# Nanobody substitutions against a DUF4177 domain-containing protein

How does a binder cover a surface that is part greasy and part charged? The site on this DUF4177 domain-containing protein from Paracoccaceae mixes leucines and tyrosines with lysine, arginine and aspartate, spread over strands, loops and a helix. Burying nonpolar atoms is generally favorable, but polar groups taken out of water need new partners.

Target sequence: MTSTSRLFSPALLIALLLASPAGAECFADYKAKQESPYRLHYGVMKIDSDPCTMSDSVSATVSGRLQAAGWQLLSVQSVFDESGLESRKQDAGGYFLRF

Starting nanobody: QVQLQESGGGLVQPGSSLRLSCAASGFTFKRHSDHWVRQAPGKGPEWVSIIVEWFGVENYATSVKGRFSISRDNPSKTLYLQMNSLRPEDSAVYYCARAYGDPGEDVTARPDYAYRGQGTQVTVSS

Co-folded model of the target and the binder:
């Protein structure tokens, strides 16, 4: 007569949730103008850049999206991750993440 | 409360130069634009020039472009207008004005006269 064994509870919870490395979101702030009429704005734009650093391709991306909205890029001021958003929000106003 | 005071006007002959100064006292905002506006007798105000220091841009009315130059001395908070090759039609009271304008608005269409001085007279006559 045998008894049975049986049950284990490998309560091993492998909760290795893959925190997707989600490539930290990347942003640029910038200054832009229009000529007729003469208008200026400071804005913040989400960009697709990895690594999240200043480069000619960042400037080209920002310039192209602004041009599609009728704006001329004057300069990209900086490139930053999500931690830089709050300190820039008031200054950008209606141009915060608009384009 | 900002106070602005213009100086440097006078009576000069055509072709002369003048340099106007605008002294600011009181508190200062970091992100403002400075303007020159002029008003001749019997006319409405005419925008002349803008400097937006924190953008690094300057602009001029077509009637003065190439003859007038706007500048600012940041340590002294003094705005200047260098006026060269003066003409009789440049005769006016000149005002400096400061604006804290809204982004994306036409910066030349609404000079904010709430922050302007009493003006300095420029008369160009032979």
């Amino acid at each position: 007569m045998t008894s049975t064994s049986r049950l284990f509870s490998p309560a091993l919870l492998i909760a290795l949730l893959l925190a997707s490395p989600a490539g930290a979101e990347c942003f640029a702030d910038y200054k832009a103008k229009q000529e007729s009429p003469y208008r200026l704005h400071y804005g913040v734009m989400k960009i697709d850049s990895d690594p999240c650093t200043m480069s000619d391709s960042v400037s080209a991306t920002v310039s192209g999206r602004l041009q599609a909205a009728g704006w001329q890029l004057l300069s990209v001021q900086s490139v930053f991750d999500e931690s830089g958003l709050e300190s820039r929000k008031q200054d950008a106003g209606g141009y915060f993440l608009r384009f | 409360q900002v106070q602005l005071q213009e100086s440097g006007g006078g009576l000069v002959q055509p072709g002369s130069s003048l340099r106007l100064s605008c002294a600011a006292s009181g508190f200062t905002f970091k992100r403002h634009s400075d303007h020159w506006v002029r008003q001749a007798p019997g006319k409405g105000p005419e925008w002349v020039s803008i400097i937006v220091e924190w953008f690094g841009v300057e602009n001029y009315a077509t009637s003065v472009k190439g003859r007038f130059s706007i500048s600012r001395d940041n340590p002294s908070k003094t705005l200047y207008l260098q006026m060269n090759s003066l003409r009789p039609e440049d005769s006016a009271v000149y005002y400096c004005a400061r604006a804290y304008g809204d982004p994306g608005e036409d910066v030349t269409a609404r000079p904010d006269y709430a922050y302007r001085g009493q003006g300095t007279q420029v008369t160009v006559s032979s």

Numbering is sequential along each chain and follows no antibody scheme. All structures and binding effects here are computed, and none is measured.

In the starting model, binder CDR2 residues V52, W54, F55 and V57 lie against the target's strands around K31, L40 and Y42. CDR3 runs beside target P37, Y38 and L40, while R31 in CDR1 forms a salt bridge with target D91. Each trial makes substitutions in the incumbent, the best binder so far.

## Trial 1: V52T and R110P

V52T with R110P appears to improve predicted binding, and both are carried forward. Threonine replaces a valine methyl with a hydroxyl and only grazes target L40, while binder F55 loses target Y42. CDR3 position 110 has no stable contact before or after. Proline might stiffen the loop, but the contacts do not explain the gain.

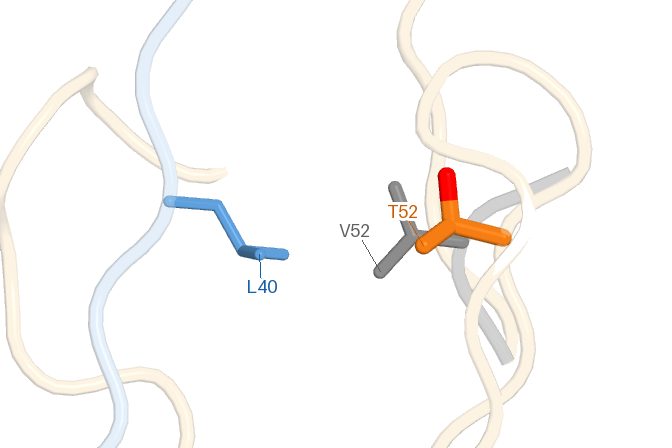
V52T beside target L40, with the old side chain gray, the new one orange and target residues blue. Dashes in these pictures mark polar contacts in a single prediction; a bond that most other predictions lack is treated as absent in the text.

## Trial 2: T52V and G101F

Compared with the incumbent, the binder carrying T52V and G101F shows a gain in predicted affinity and takes its place. The restored valine and the new CDR3 phenylalanine both rest against target L40, so better burial of that leucine is a plausible cause. Binder T108 also gains target Y38, while F55 loses target L74.

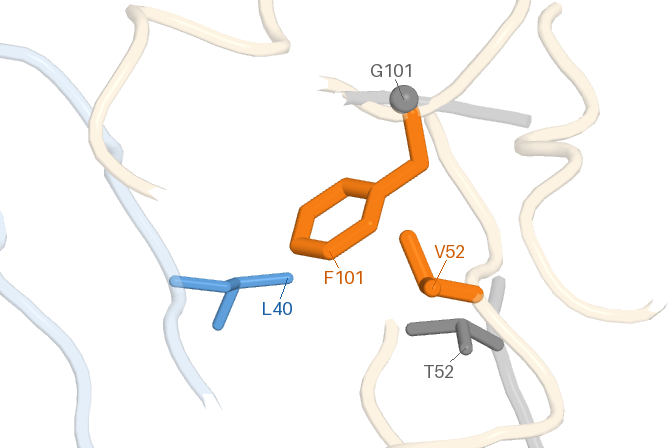
T52V and G101F beside target L40.

## Trial 3: F55E and E58I

Here F55E and E58I are examined. Predicted binding is greatly diminished, and the incumbent stays. F55 had covered target K31, L40, H41 and Y42, whereas E58 only brushed target Y38. The variant cannot be placed reliably, though a carboxylate probably suits the ring's largely nonpolar seat poorly.

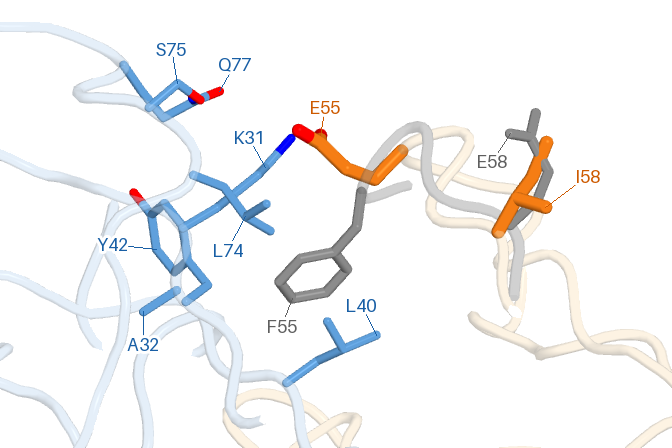
F55E and E58I laid onto the earlier pose, near target K31, L40, Y42 and L74.

## Trial 4: F55N and V107K

With F55N and V107K, predicted affinity falls far below the incumbent's, and the model settles on no trustworthy arrangement. Small, polar asparagine may fail to replace the ring, and lysine adds charge where CDR3's V107 lay against target Y38. Either could be responsible.

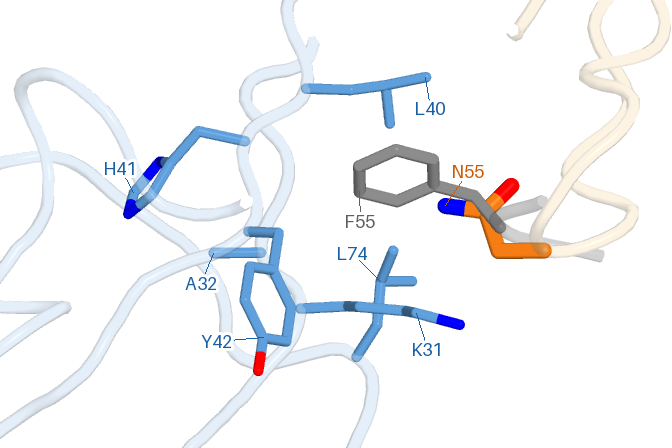
F55N laid onto the earlier pose, near target K31, L40, H41 and Y42.

## Trial 5: W54F and F55W

W54F with F55W appears to impair predicted binding severely. Position 54 keeps its backbone hydrogen bond to target K31 but stops packing against target K31, Y42 and D91. W55 trades target H41 and Y42 for L74. Aromatic character alone seems insufficient, since each ring must also fit its place.

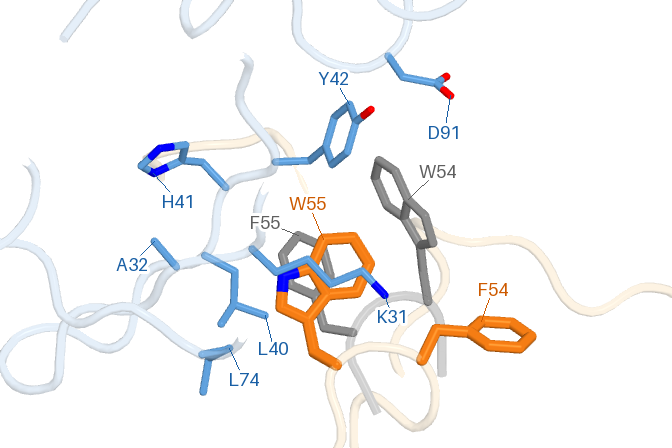
W54F and F55W among target K31, L40, H41, Y42, L74 and D91.

## Trial 6: R31H and V107W

Relative to the incumbent, the binder carrying R31H and V107W shows essentially no change in predicted affinity, so neither is kept. Histidine offers target D91 a hydrogen bond in place of arginine's salt bridge. W107 preserves valine's packing and backbone hydrogen bond with target Y38, suggesting room for a larger side chain.

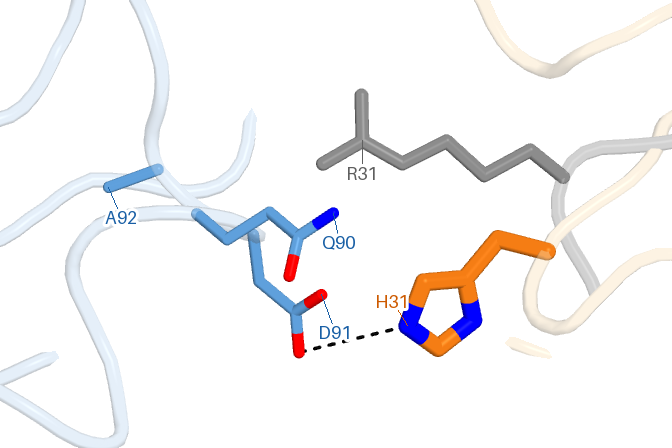
R31H near target Q90, D91 and A92.

## Trial 7: W54G and G104L

This trial examines W54G and G104L. Modelled binding is sharply diminished, and no dependable pose emerges. Glycine removes the whole indole at 54. In CDR3, G104 had hydrogen-bonded through its backbone to target R39 and L40, a close approach that leucine may obstruct.

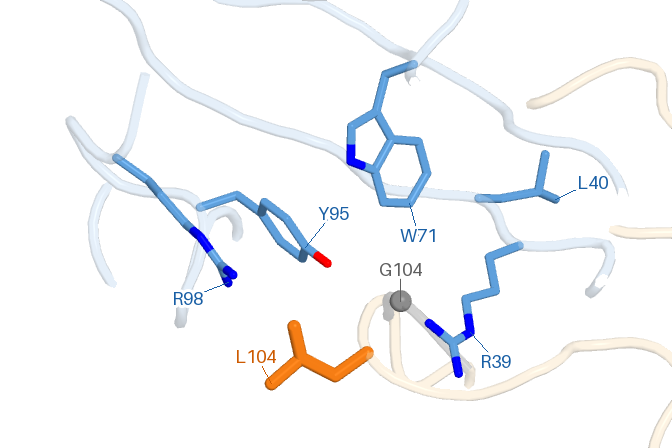
G104L near target R39, L40, W71 and Y95.

## Trial 8: H32D and G56E

With H32D and G56E, predicted affinity improves, and this variant becomes the incumbent. Neither position, in CDR1 and CDR2 respectively, touches the target steadily before or after. Binder R31 stops packing against target D91, and F101 eases off target L40. Added negative charge or altered loop shape might help, but the contacts leave the gain unexplained.

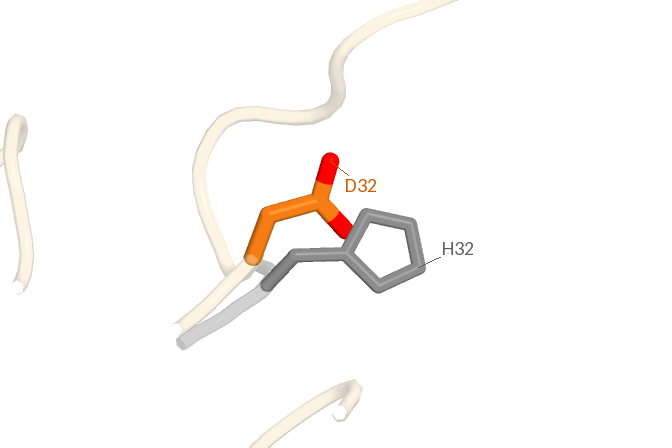
H32D, with no target residue close enough to draw.

## Trial 9: V52M and V57L

V52M with V57L appears to weaken predicted binding greatly. Both longer side chains still meet target L40, but position 57 loses target Y38. Despite some new contacts elsewhere, binder F55, P103 and T108 lose target Y42, H41 and Y38, respectively. The extra bulk may disturb neighboring packing.

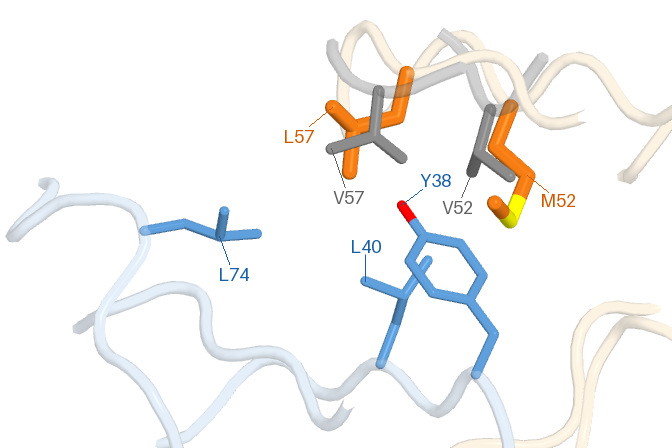
V52M and V57L near target Y38, L40 and L74.

## Trial 10: W54S and V57F

Against the incumbent, the binder carrying W54S and V57F shows a large loss of predicted affinity. Serine retains the backbone bond to target K31 but none of the indole's packing. F57 loses target L74, which binder F55 picks up while leaving target Y42. A ring at 57 apparently cannot make up for one removed at 54.

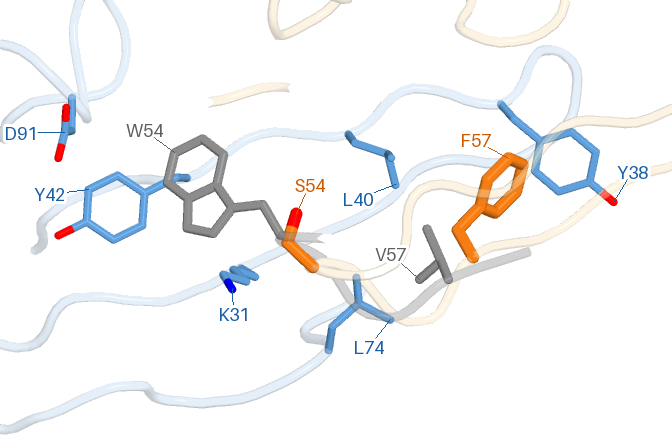
W54S and V57F among target K31, Y38, L40, Y42, L74 and D91.

## Trial 11: W54F and F101I

Here W54F and F101I are examined, and predicted binding is diminished. F54 still lies against target K31 and Y42 but no longer reaches target D91. Position 101 only skims target L40 with either side chain. The smaller ring at 54 may matter, although binder F55 also loses target Y42, and P103 loses target H41.

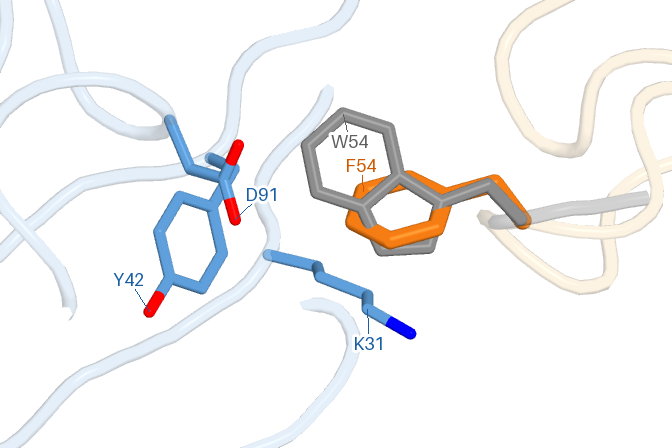
W54F beside target K31, Y42 and D91.

## Trial 12: V52I and D106R

With V52I and D106R, computed affinity drops far below the incumbent's. Isoleucine, though larger than valine, scarcely meets target L40, and binder V57 and N59 lose target Y38. R106 in CDR3 still contacts target P37, but its reversed charge may be unwelcome near target R39.

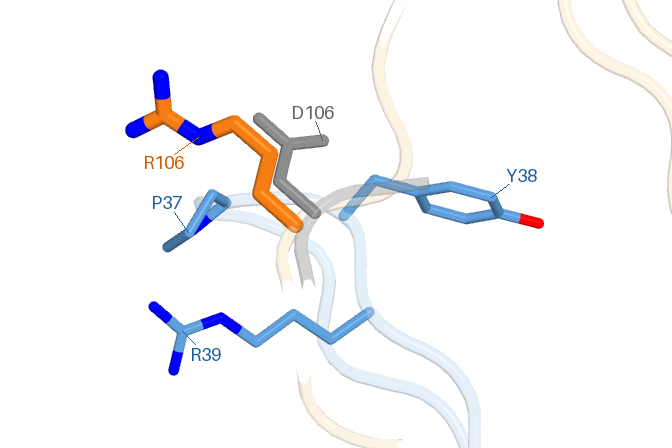
D106R beside target P37, Y38 and R39.

## Trial 13: D34M and W54F

D34M with W54F appears to impair predicted binding. CDR1 position 34 makes no lasting target contact in either form, and F54 again misses target D91. Binder F55 gains target L74 and F101 gains target L40, without rescuing the result. The recurring loss suggests that tryptophan's reach matters, though W54F is not tested alone.

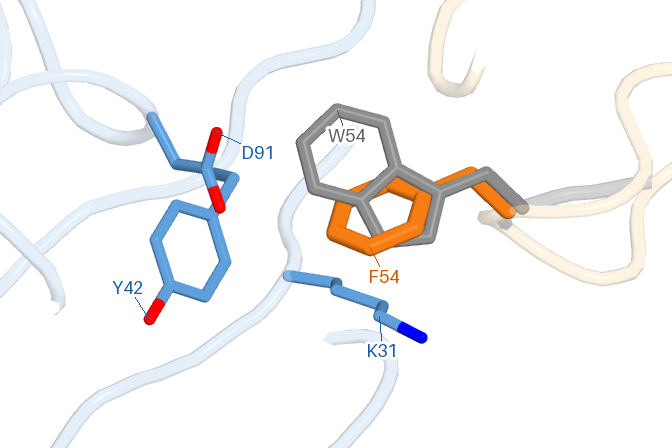
W54F with target K31, Y42 and D91.

## Trial 14: F55Y and D106L

Compared with the incumbent, the binder carrying F55Y and D106L shows a steep loss of predicted affinity. Tyrosine hydrogen-bonds to the backbone of target Y42 instead of packing against that residue. L106 leaves target P37, and binder W54 loses target D91. A new hydrogen bond need not repay lost packing and the cost of shedding water.

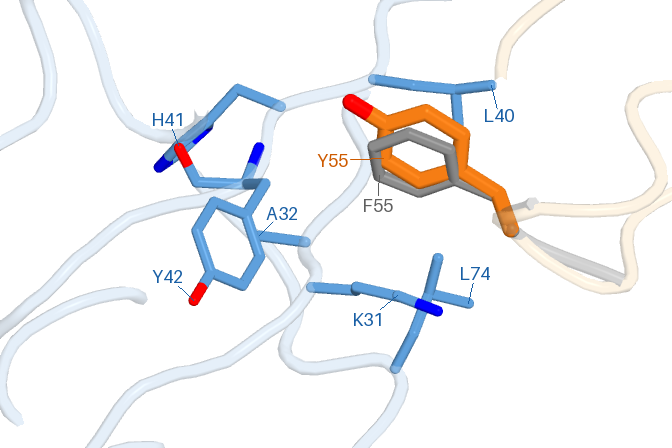
F55Y among target K31, L40, H41 and Y42.

## Trial 15: F55A and D106V

This trial examines F55A and D106V. Expected binding is greatly diminished, and the pose is too uncertain for contacts to be read. Alanine presumably leaves the ring's seat empty, while valine removes the negative charge beside target P37.

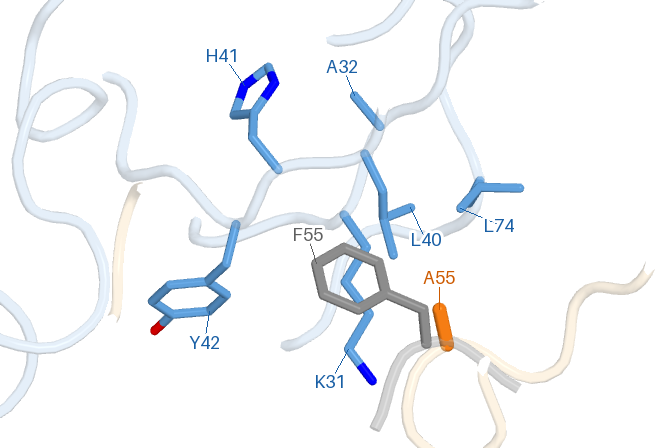
F55A near target K31, L40, H41 and Y42.

## Trial 16: W54Q and D106L

With W54Q and D106L, predicted affinity is much lower than the incumbent's. Glutamine keeps the backbone bond to target K31 but lacks the indole's broad face and loses its packing. L106 moves from target P37 to Y38, and binder G104 loses its hydrogen bond to target R39. Both loops may contribute to the decline.

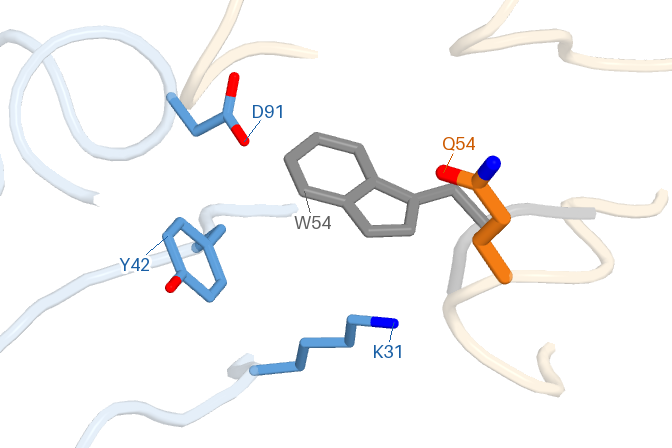
W54Q beside target K31, Y42 and D91.

## Trial 17: E105Y and T108I

E105Y with T108I, both in CDR3, appears to impair predicted binding. Y105 only grazes target L40, I108 exchanges target Y38 for P37 and R39, and the pose shifts. Binder R31 and D106 gain salt bridges to target D91 and R39, respectively, but binder K30 and W54 lose their hold on target D91. The rearrangement makes it hard to assign a cause.

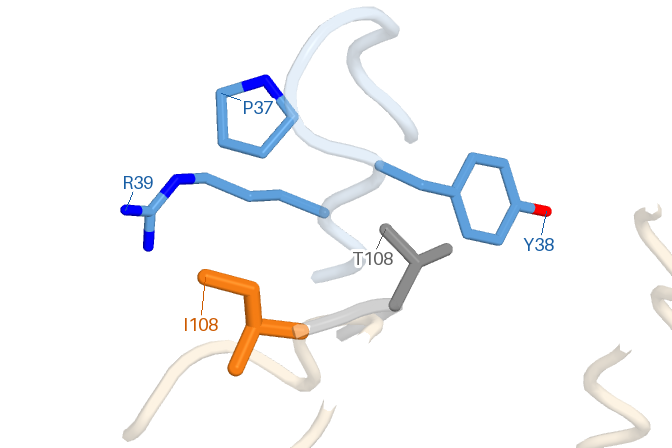
T108I near target P37, Y38 and R39, with the old binder laid onto the new pose.

## The resulting design

The best of the series is the trial 8 variant, which carries H32D, G56E, G101F and R110P and is predicted to bind far better than the start.

Final sequence: QVQLQESGGGLVQPGSSLRLSCAASGFTFKRDSDHWVRQAPGKGPEWVSIIVEWFEVENYATSVKGRFSISRDNPSKTLYLQMNSLRPEDSAVYYCARAYFDPGEDVTAPPDYAYRGQGTQVTVSS

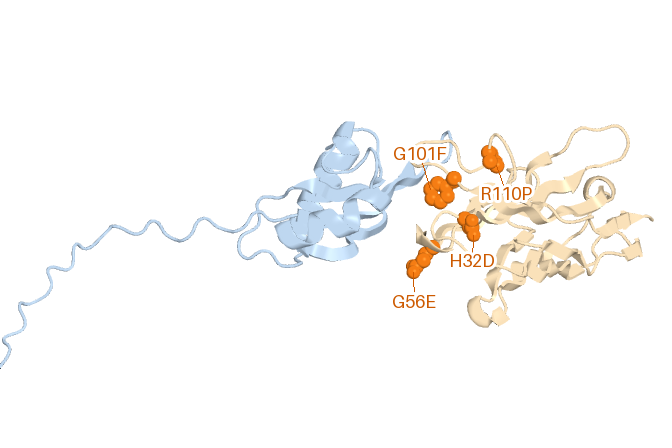
The final complex, with the target pale blue, the binder pale orange and side chains that differ from the start as orange spheres.

## What this target wants from a binder

The predictions favor a closely fitted aromatic pair in CDR2: tryptophan at 54, spanning target K31, Y42 and D91, and phenylalanine at 55, over target K31, L40, H41 and Y42. Beside them, compact valines at 52 and 57 cover target L40.

In CDR3, they favor glycine at 104 for backbone bonding to target R39 and L40, aspartate at 106 beside target P37, and threonine at 108 against target Y38. Binder position 107 pairs its backbone with target Y38 and seems to accept valine or tryptophan. In CDR1, K30 and R31 supply polar partners for target D91. The retained substitutions all lie outside the steady final interface, so any help they give is probably indirect.

The predictions disfavor shrinking or exchanging the rings at 54 and 55, adding polarity there, enlarging 52 or 57, and replacing G104 or D106. Because the substitutions come in pairs, each preference is an inference, best supported where different pairs point the same way.